Minibinder design against protein-disulfide reductase from Macrostomum lignano

Target sequence: MSAKITPLSLTVQDKARNVHKGSDVFKGKKIMLYFSAHWCPPCRTFTPALALFYEEAKASHPNLECVFVSCDRDEASMLSYFNESHGDYYVLPFNSEERTGLAKQYQVSGIPCLIVVDEEGKVLKPNAREDVQKGNFAAINQW

Starting binder: MSRRRRIRRFIRELRRFRRRLDGPDARPITFIIQLLEGRPDMERYRGVLIIFLRRLIRRFRRNRRLRRLLEQVLRFFERA

Every structure and binding outcome described here is a computed prediction, not a measurement.

1. Leu35→Met + Phe52→Leu scores far below the starting design, which remains the reference, the best design so far. On binder helix 2, Leu35 rests against target Pro48 and Ala49, whereas methionine only grazes target Thr45. On helix 3, Phe52 spans target Leu52, Phe53, Glu56 and Phe137, of which leucine keeps only Leu52. The binder shifts, probably because both helices lose nonpolar support.

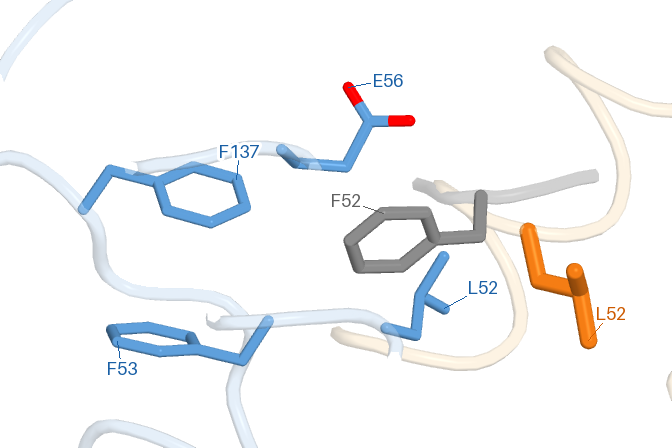
Phe52→Leu, with the old side chain in gray, the new one in orange, and target Leu52, Phe53, Glu56 and Phe137 in blue. Throughout, dashed lines are the polar contacts of just the one model drawn; the text follows the consensus of the predictions, so the two can differ.

2. Gln34→Leu + Val73→Thr is predicted to boost binding and becomes the reference. Leu34, on helix 2, keeps glutamine's packing against target Pro48 and Ser85 but gives up a hydrogen bond to the Glu84 backbone. Binder Leu35 also gains target Thr45. A nonpolar side chain may suit the proline ring better, though Thr73, on helix 4 with no lasting target contact, could contribute indirectly.

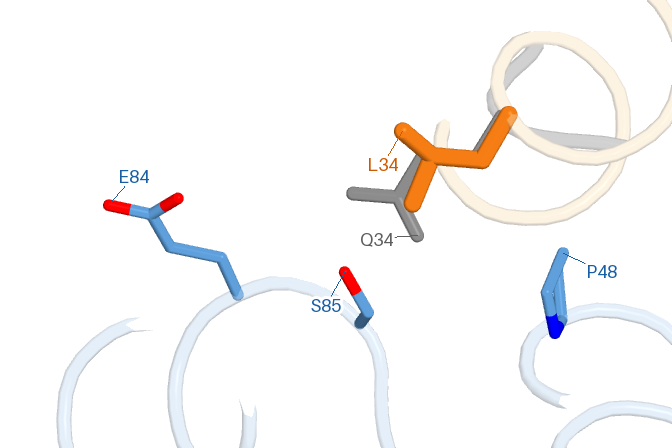
Gln34→Leu beside target Pro48, Glu84 and Ser85.

3. With Pro24→Arg + Arg44→Thr, predicted binding is essentially unchanged, and neither swap is kept. Binder position 24 has no stable target contact either way. On helix 3, threonine settles against target Gln133, which arginine only brushes. Binder Arg27 adds packing against target Glu55 while binder Phe31 loses target Ser85, so small changes may cancel.

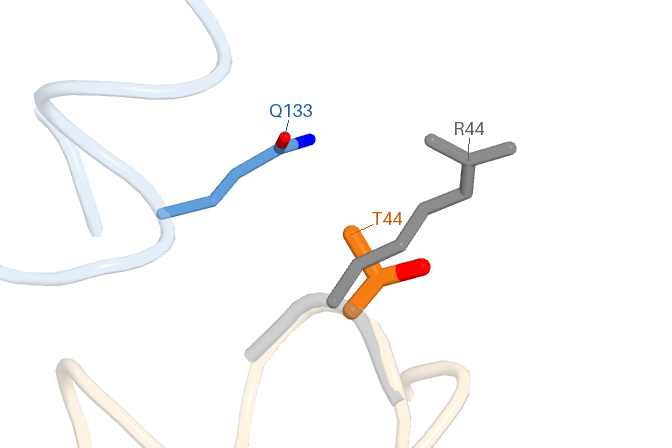
Arg44→Thr beside target Gln133.

4. Leu35→Arg + Pro40→Val is expected to hurt binding greatly. Arginine loses leucine's hold on target Thr45, Pro48 and Ala49, and binder Phe31 parts from target Ala51, Ser85 and His86. Valine, in the loop between helices 2 and 3, does gain firmer contact with target Thr45. A long, charged side chain probably fits poorly on the largely nonpolar patch beneath position 35.

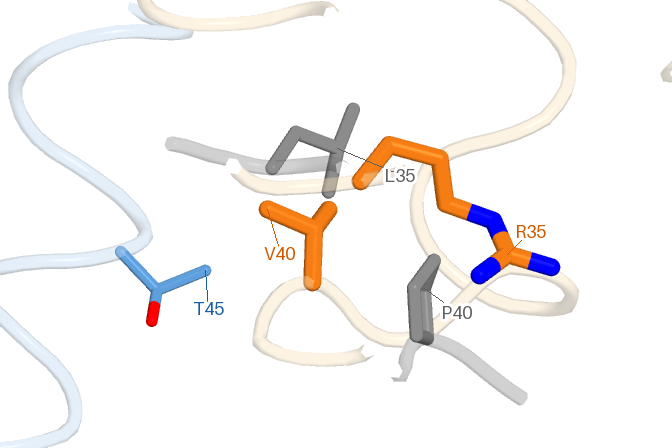
Leu35→Arg + Pro40→Val near target Thr45, with the old binder laid onto the new pose.

5. Arg27→Lys + Pro28→Lys + Ile32→Val + Arg55→Glu is predicted to diminish binding. The salt bridges from binder Arg27 to target Glu55 and from binder Arg55 to target Glu56 both disappear, and the new glutamate puts a negative charge near Glu56. Binder positions 28 and 32 meet target Leu52 much as before, so poorer charge pairing is the likelier cause.

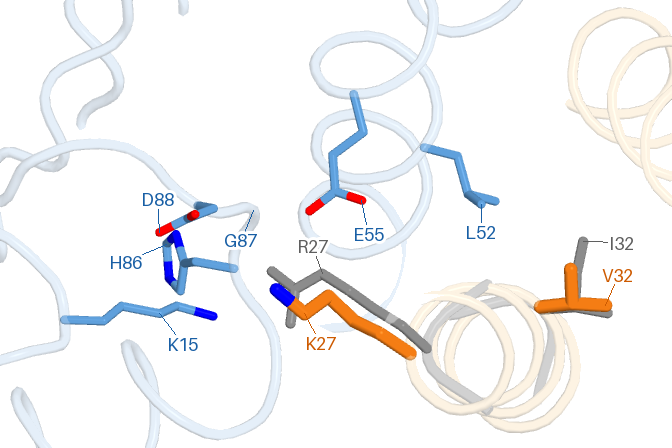
Arg27→Lys + Ile32→Val with target residues including Lys15, Leu52 and Glu55.

6. Arg6→Glu + Leu34→Gln + Glu43→Arg + Arg44→Ile scores below the reference. Gln34 recovers its hydrogen bond to the target Glu84 backbone, and Ile44 lies against target Gln133, while binder positions 6 and 43 make no sustained contact. These contacts do not explain the decline. It agrees with trial 2 in favoring leucine at 34, although neither trial isolates that swap.

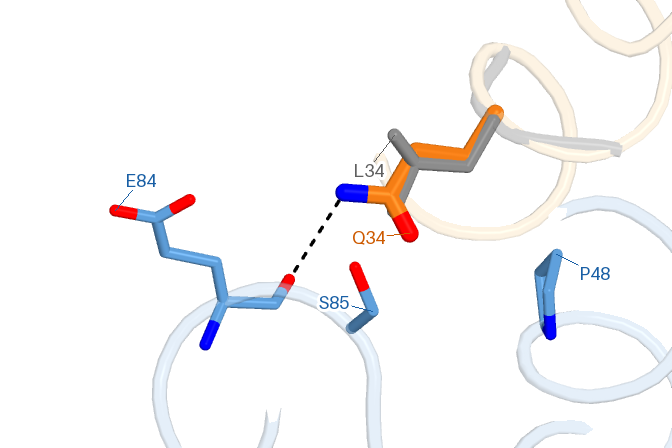
Leu34→Gln beside target Pro48, Glu84 and Ser85.

7. Arg27→Tyr + Phe31→Val + Arg44→Leu + Tyr45→Met is predicted to be strongly deleterious, and the binder cannot be placed reliably. In the reference, Phe31 on helix 2 covers target Pro48, Ala51, Leu52, Ser85 and His86. Tyr45 on helix 3 lies against target Thr45, Phe46 and Ala49 and hydrogen-bonds to Gln133. Removing both rings, along with the charge of Arg27, plausibly strips away much of the interface.

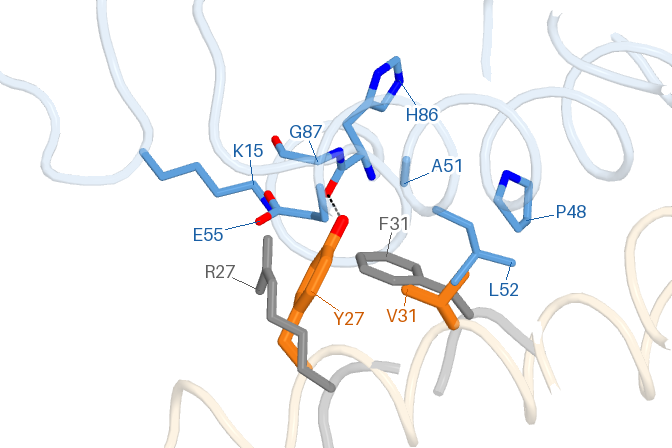
Arg27→Tyr + Phe31→Val with target residues including Pro48, Leu52, Glu55 and His86.

8. For Arg3→Ser + Leu35→Val + Val48→Phe + Phe52→Leu, predicted binding is reduced. Phe48, on helix 3, newly reaches target Ala49, Leu52, Phe53 and Phe137 but lacks valine's backbone hydrogen bond to Gln133. The smaller residues at binder 35 and 52 only skim the target, position 3 stays unengaged, and the binder moves. The added ring apparently cannot offset the losses around it.

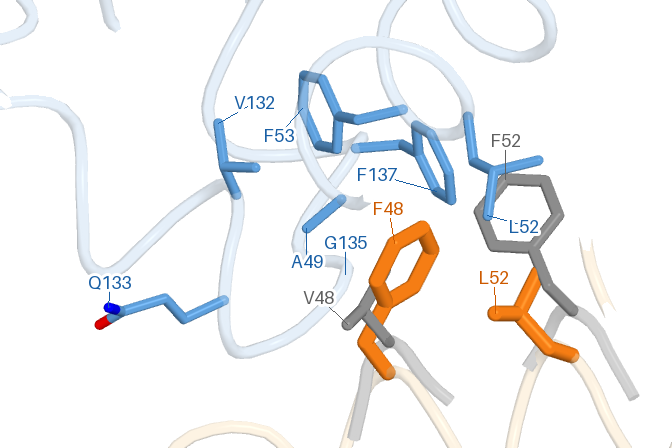
Val48→Phe + Phe52→Leu with target residues including Ala49, Leu52, Phe53 and Phe137.

9. Glu37→Gln + Val48→Leu + Arg55→Lys + Ala80→Leu is expected to help, and all four swaps pass into the reference. Leu48 extends to target Ala49 and Phe53 while retaining Gly135 and the backbone hydrogen bond with Gln133. Lys55 preserves the salt bridge to target Glu56, and binder positions 37 and 80 have no lasting contact. Binder Arg44 gains packing against target Gln133, though binder Ile32 and Phe52 loosen from target Leu52 and Phe53, respectively. Leucine's longer reach at 48 is a plausible but unproven source of the gain.

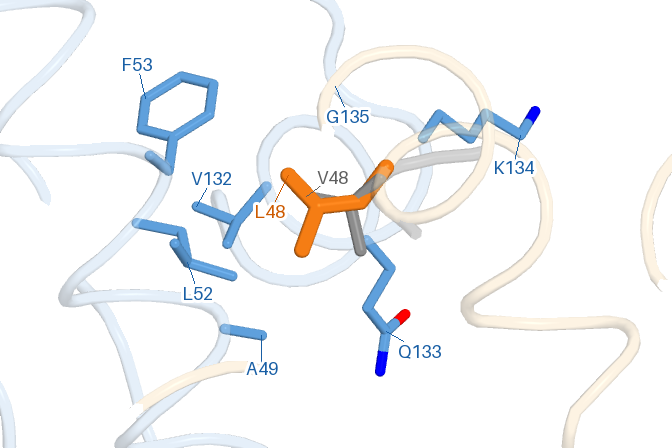
Val48→Leu with target residues including Ala49, Phe53, Gln133 and Gly135.

10. Pro40→Lys + Ile51→Leu scores below the new reference. The loop proline now rests against target Thr45, a contact that lysine gives up. On helix 3, position 51 trades target Gly135 for Phe137. Helix 2 contacts also rearrange, with Phe31 losing target Ala51 and His86 but gaining Ala49. The rigid proline may help seat that helix, although either swap could be responsible.

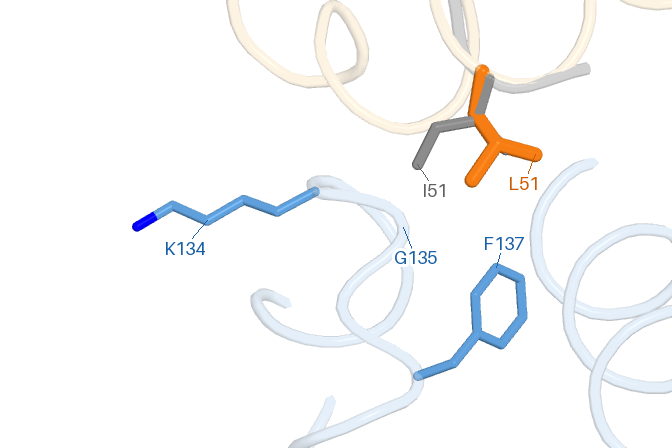
Ile51→Leu beside target Lys134, Gly135 and Phe137.

11. Leu34→Asp + Pro40→Phe + Gly47→Ser + Leu48→Tyr is predicted to diminish binding sharply. The binder repositions, and Tyr48 leaves leucine's site to hydrogen-bond with the backbone of target Glu55 and Glu56. Asp34 and Phe40 make only glancing contact, Ser47 makes none that lasts, and binder Arg27 loses its salt bridge. New polar bonds seem a poor exchange for the original nonpolar fit.

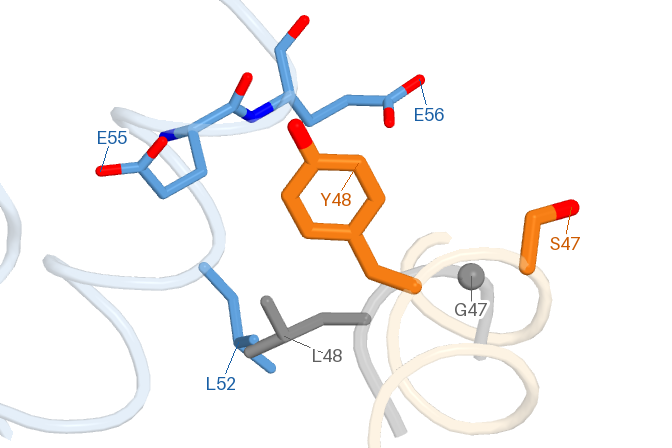
Leu48→Tyr + Gly47→Ser with target Leu52, Glu55 and Glu56, the old binder superposed on the new pose.

12. Ile32→Gln + Leu34→Trp + Leu35→Ala + Tyr45→Leu scores far below the reference and yields no dependable model of the complex. Binder Leu35 and Tyr45 normally share target Thr45 and Ala49, so shrinking both probably uncovers that patch. Tryptophan may also crowd target Pro48, while binder Ile32 has little contact to lose.

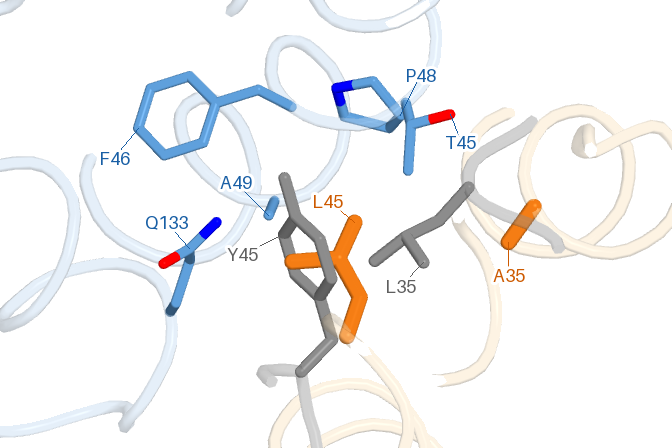
Tyr45→Leu + Leu35→Ala with target Thr45, Phe46, Pro48, Ala49 and Gln133.

13. With Phe31→Leu + Leu48→Pro + Phe52→Leu + Lys55→Leu, predicted binding is greatly reduced. The binder's placement is uncertain, so only the old contacts offer clues. The swaps remove both rings that meet target Leu52 and the charge that pairs with target Glu56. Proline could also distort helix 3 where its backbone bonds to target Gln133.

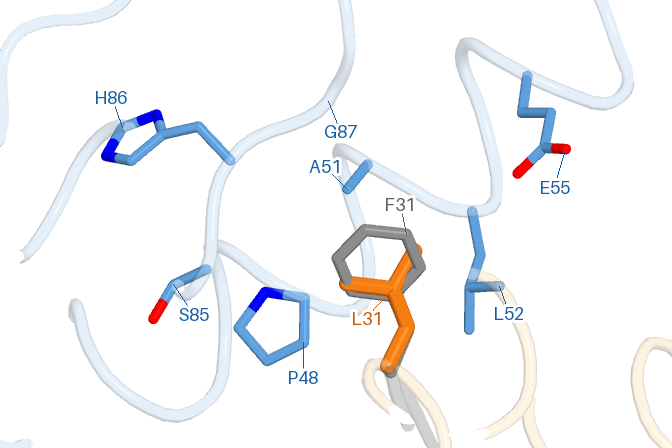
Phe31→Leu with target residues including Pro48, Ala51, Leu52 and His86.

14. Phe31→Thr + Leu34→Phe is expected to hurt severely. Threonine keeps target Pro48 and Leu52 but misses Ala51 and His86, while Phe34 keeps target Pro48 and loses Ser85. The salt bridge from binder Arg27 also goes. A ring one helical turn along appears unable to stand in for the ring at 31.

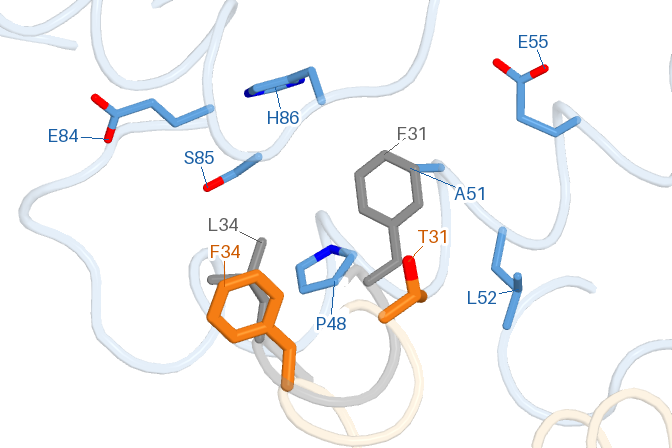
Phe31→Thr + Leu34→Phe with target residues including Pro48, Leu52, Ser85 and His86.

15. Arg44→Leu + Leu48→Asp is predicted to be highly deleterious, with no trustworthy binding arrangement. Binder Arg44 leans on target Gln133, and Leu48 fits against target Ala49, Phe53 and Gly135. Aspartate is the stronger suspect, since burying a charge against nonpolar groups is costly and position 44 tolerates a different swap in trial 3.

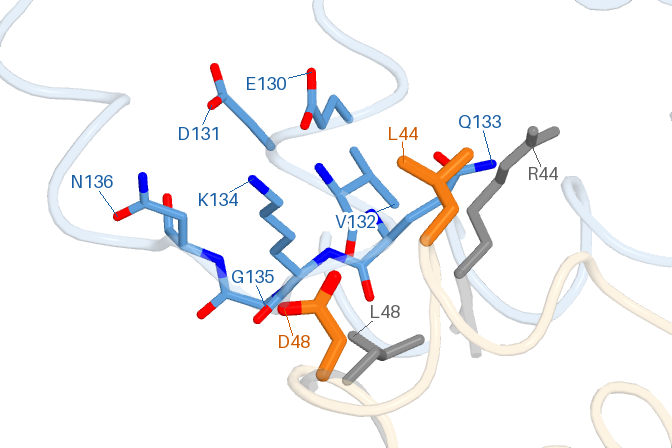
Leu48→Asp + Arg44→Leu along target Glu130 to Asn136, with the variant laid onto the earlier design's pose.

16. Arg27→Ile + Leu35→Phe + Pro40→Leu + Arg44→Trp scores far below the reference, and the modelled complex is too uncertain to read. Isoleucine cannot form arginine's salt bridge with target Glu55. The other swaps add bulk where the reference already meets target Thr45, Pro48, Ala49 and Gln133, which may prevent a close fit.

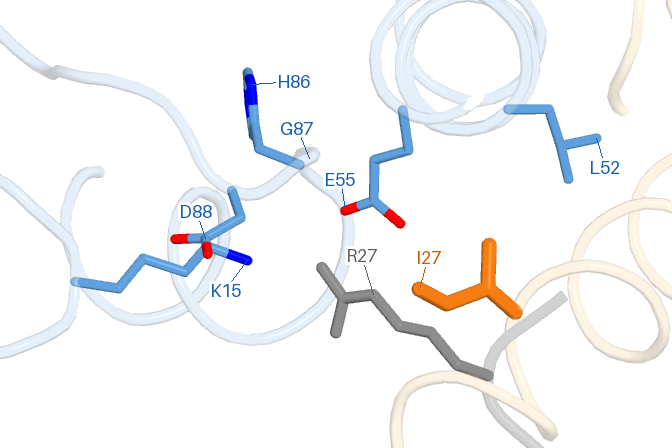
Arg27→Ile with target residues including Lys15 and Glu55, the variant superposed on the earlier design's pose.

17. Phe31→Met + Pro40→Lys + Arg44→His + Tyr45→Leu is predicted to diminish binding greatly. Leu45 still touches target Gln133, as does His44, but loses tyrosine's hydrogen bond and its coverage of target Thr45, Phe46 and Ala49. Met31 exchanges target Ala51 and His86 for Ser85, and Lys40 again disengages. Binder Leu48 loses target Phe53 and its backbone bond to Gln133, suggesting that neighboring contacts depend on one another.

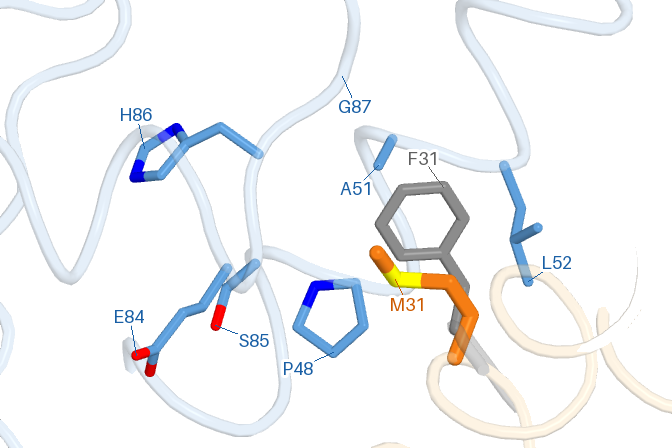
Phe31→Met with target residues including Pro48, Leu52, Ser85 and His86.

18. For Ile32→Phe + Ile51→Asp, predicted binding is reduced. Neither new residue holds a contact, whereas Ile32 brushes target Leu52 and Ile51 covers target Gly135. Binder Tyr45, Leu48 and Phe52 also shed some packing. Nonpolar contact at 51 may help steady helix 3 against the target, a role for which aspartate is poorly suited.

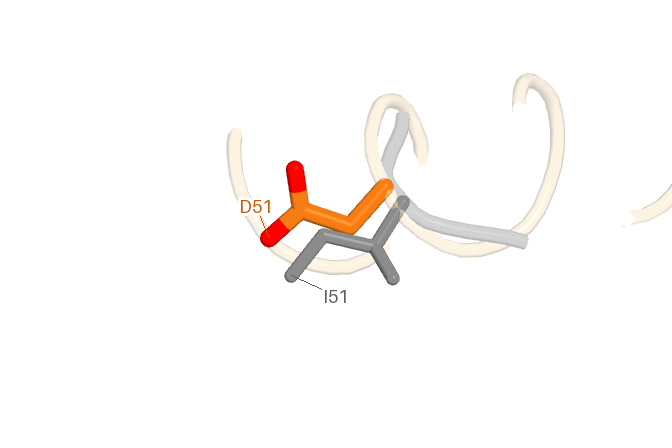
Ile51→Asp with the old binder laid onto the new pose and no target residue near enough to draw.

19. Tyr45→Leu + Leu48→Tyr is expected to hurt greatly, and no reliable placement emerges. The composition is the same, but leucine at 45 cannot supply the side-chain hydrogen bond to target Gln133. Tyrosine at 48 may be too large or too polar for the space beside target Ala49 and Phe53, consistent with its displacement in trial 11.

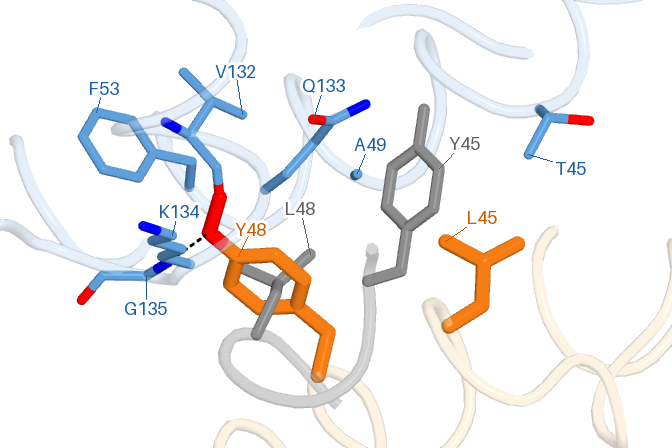
Leu48→Tyr + Tyr45→Leu with target residues including Thr45, Ala49, Phe53 and Gln133.

The best design overall comes from trial 9 and carries Gln34→Leu + Glu37→Gln + Val48→Leu + Arg55→Lys + Val73→Thr + Ala80→Leu. Its predicted binding is improved over the start, and its interface is modelled with confidence.

Final binder: MSRRRRIRRFIRELRRFRRRLDGPDARPITFIILLLQGRPDMERYRGLLIIFLRKLIRRFRRNRRLRRLLEQTLRFFERL

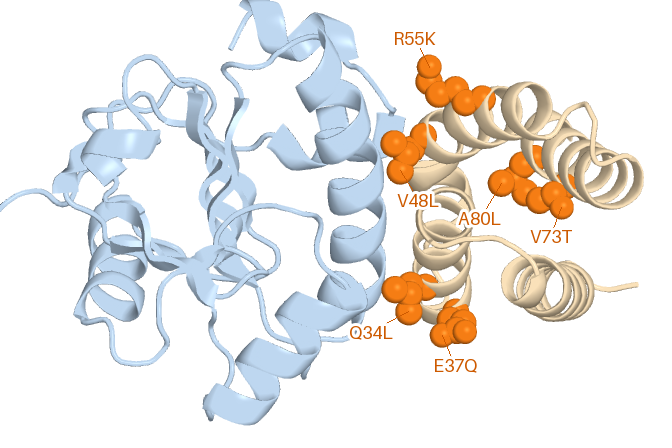
The whole final complex, with the target in pale blue, the binder in pale orange and side chains that differ from the start as orange spheres.

The predictions favor a binder that covers the target helix around Pro48, Ala49, Leu52 and Phe53 with closely fitted nonpolar side chains. Every trial combines swaps, so preferences at single positions are inferences. On binder helix 2, they favor phenylalanine at 31 and leucines at 34 and 35, followed by proline at 40 in the loop. On helix 3, they favor Tyr45 for its ring and hydrogen bond to target Gln133, Leu48 for reaching target Phe53 while keeping its backbone bond, Ile51 against target Gly135, and Phe52 against target Leu52 and Phe137.

Beside this core, the predictions favor positive charges facing the target's glutamates: arginine at binder 27 for Glu55, and lysine or arginine at binder 55 for Glu56. They disfavor replacing the binder's rings at 31, 45 or 52, placing charge at 34, 35, 48 or 51, and putting an acid at 55. Extra bulk is no sure remedy, as every variant with an aromatic residue at binder 34, 35 or 48 scores below its reference.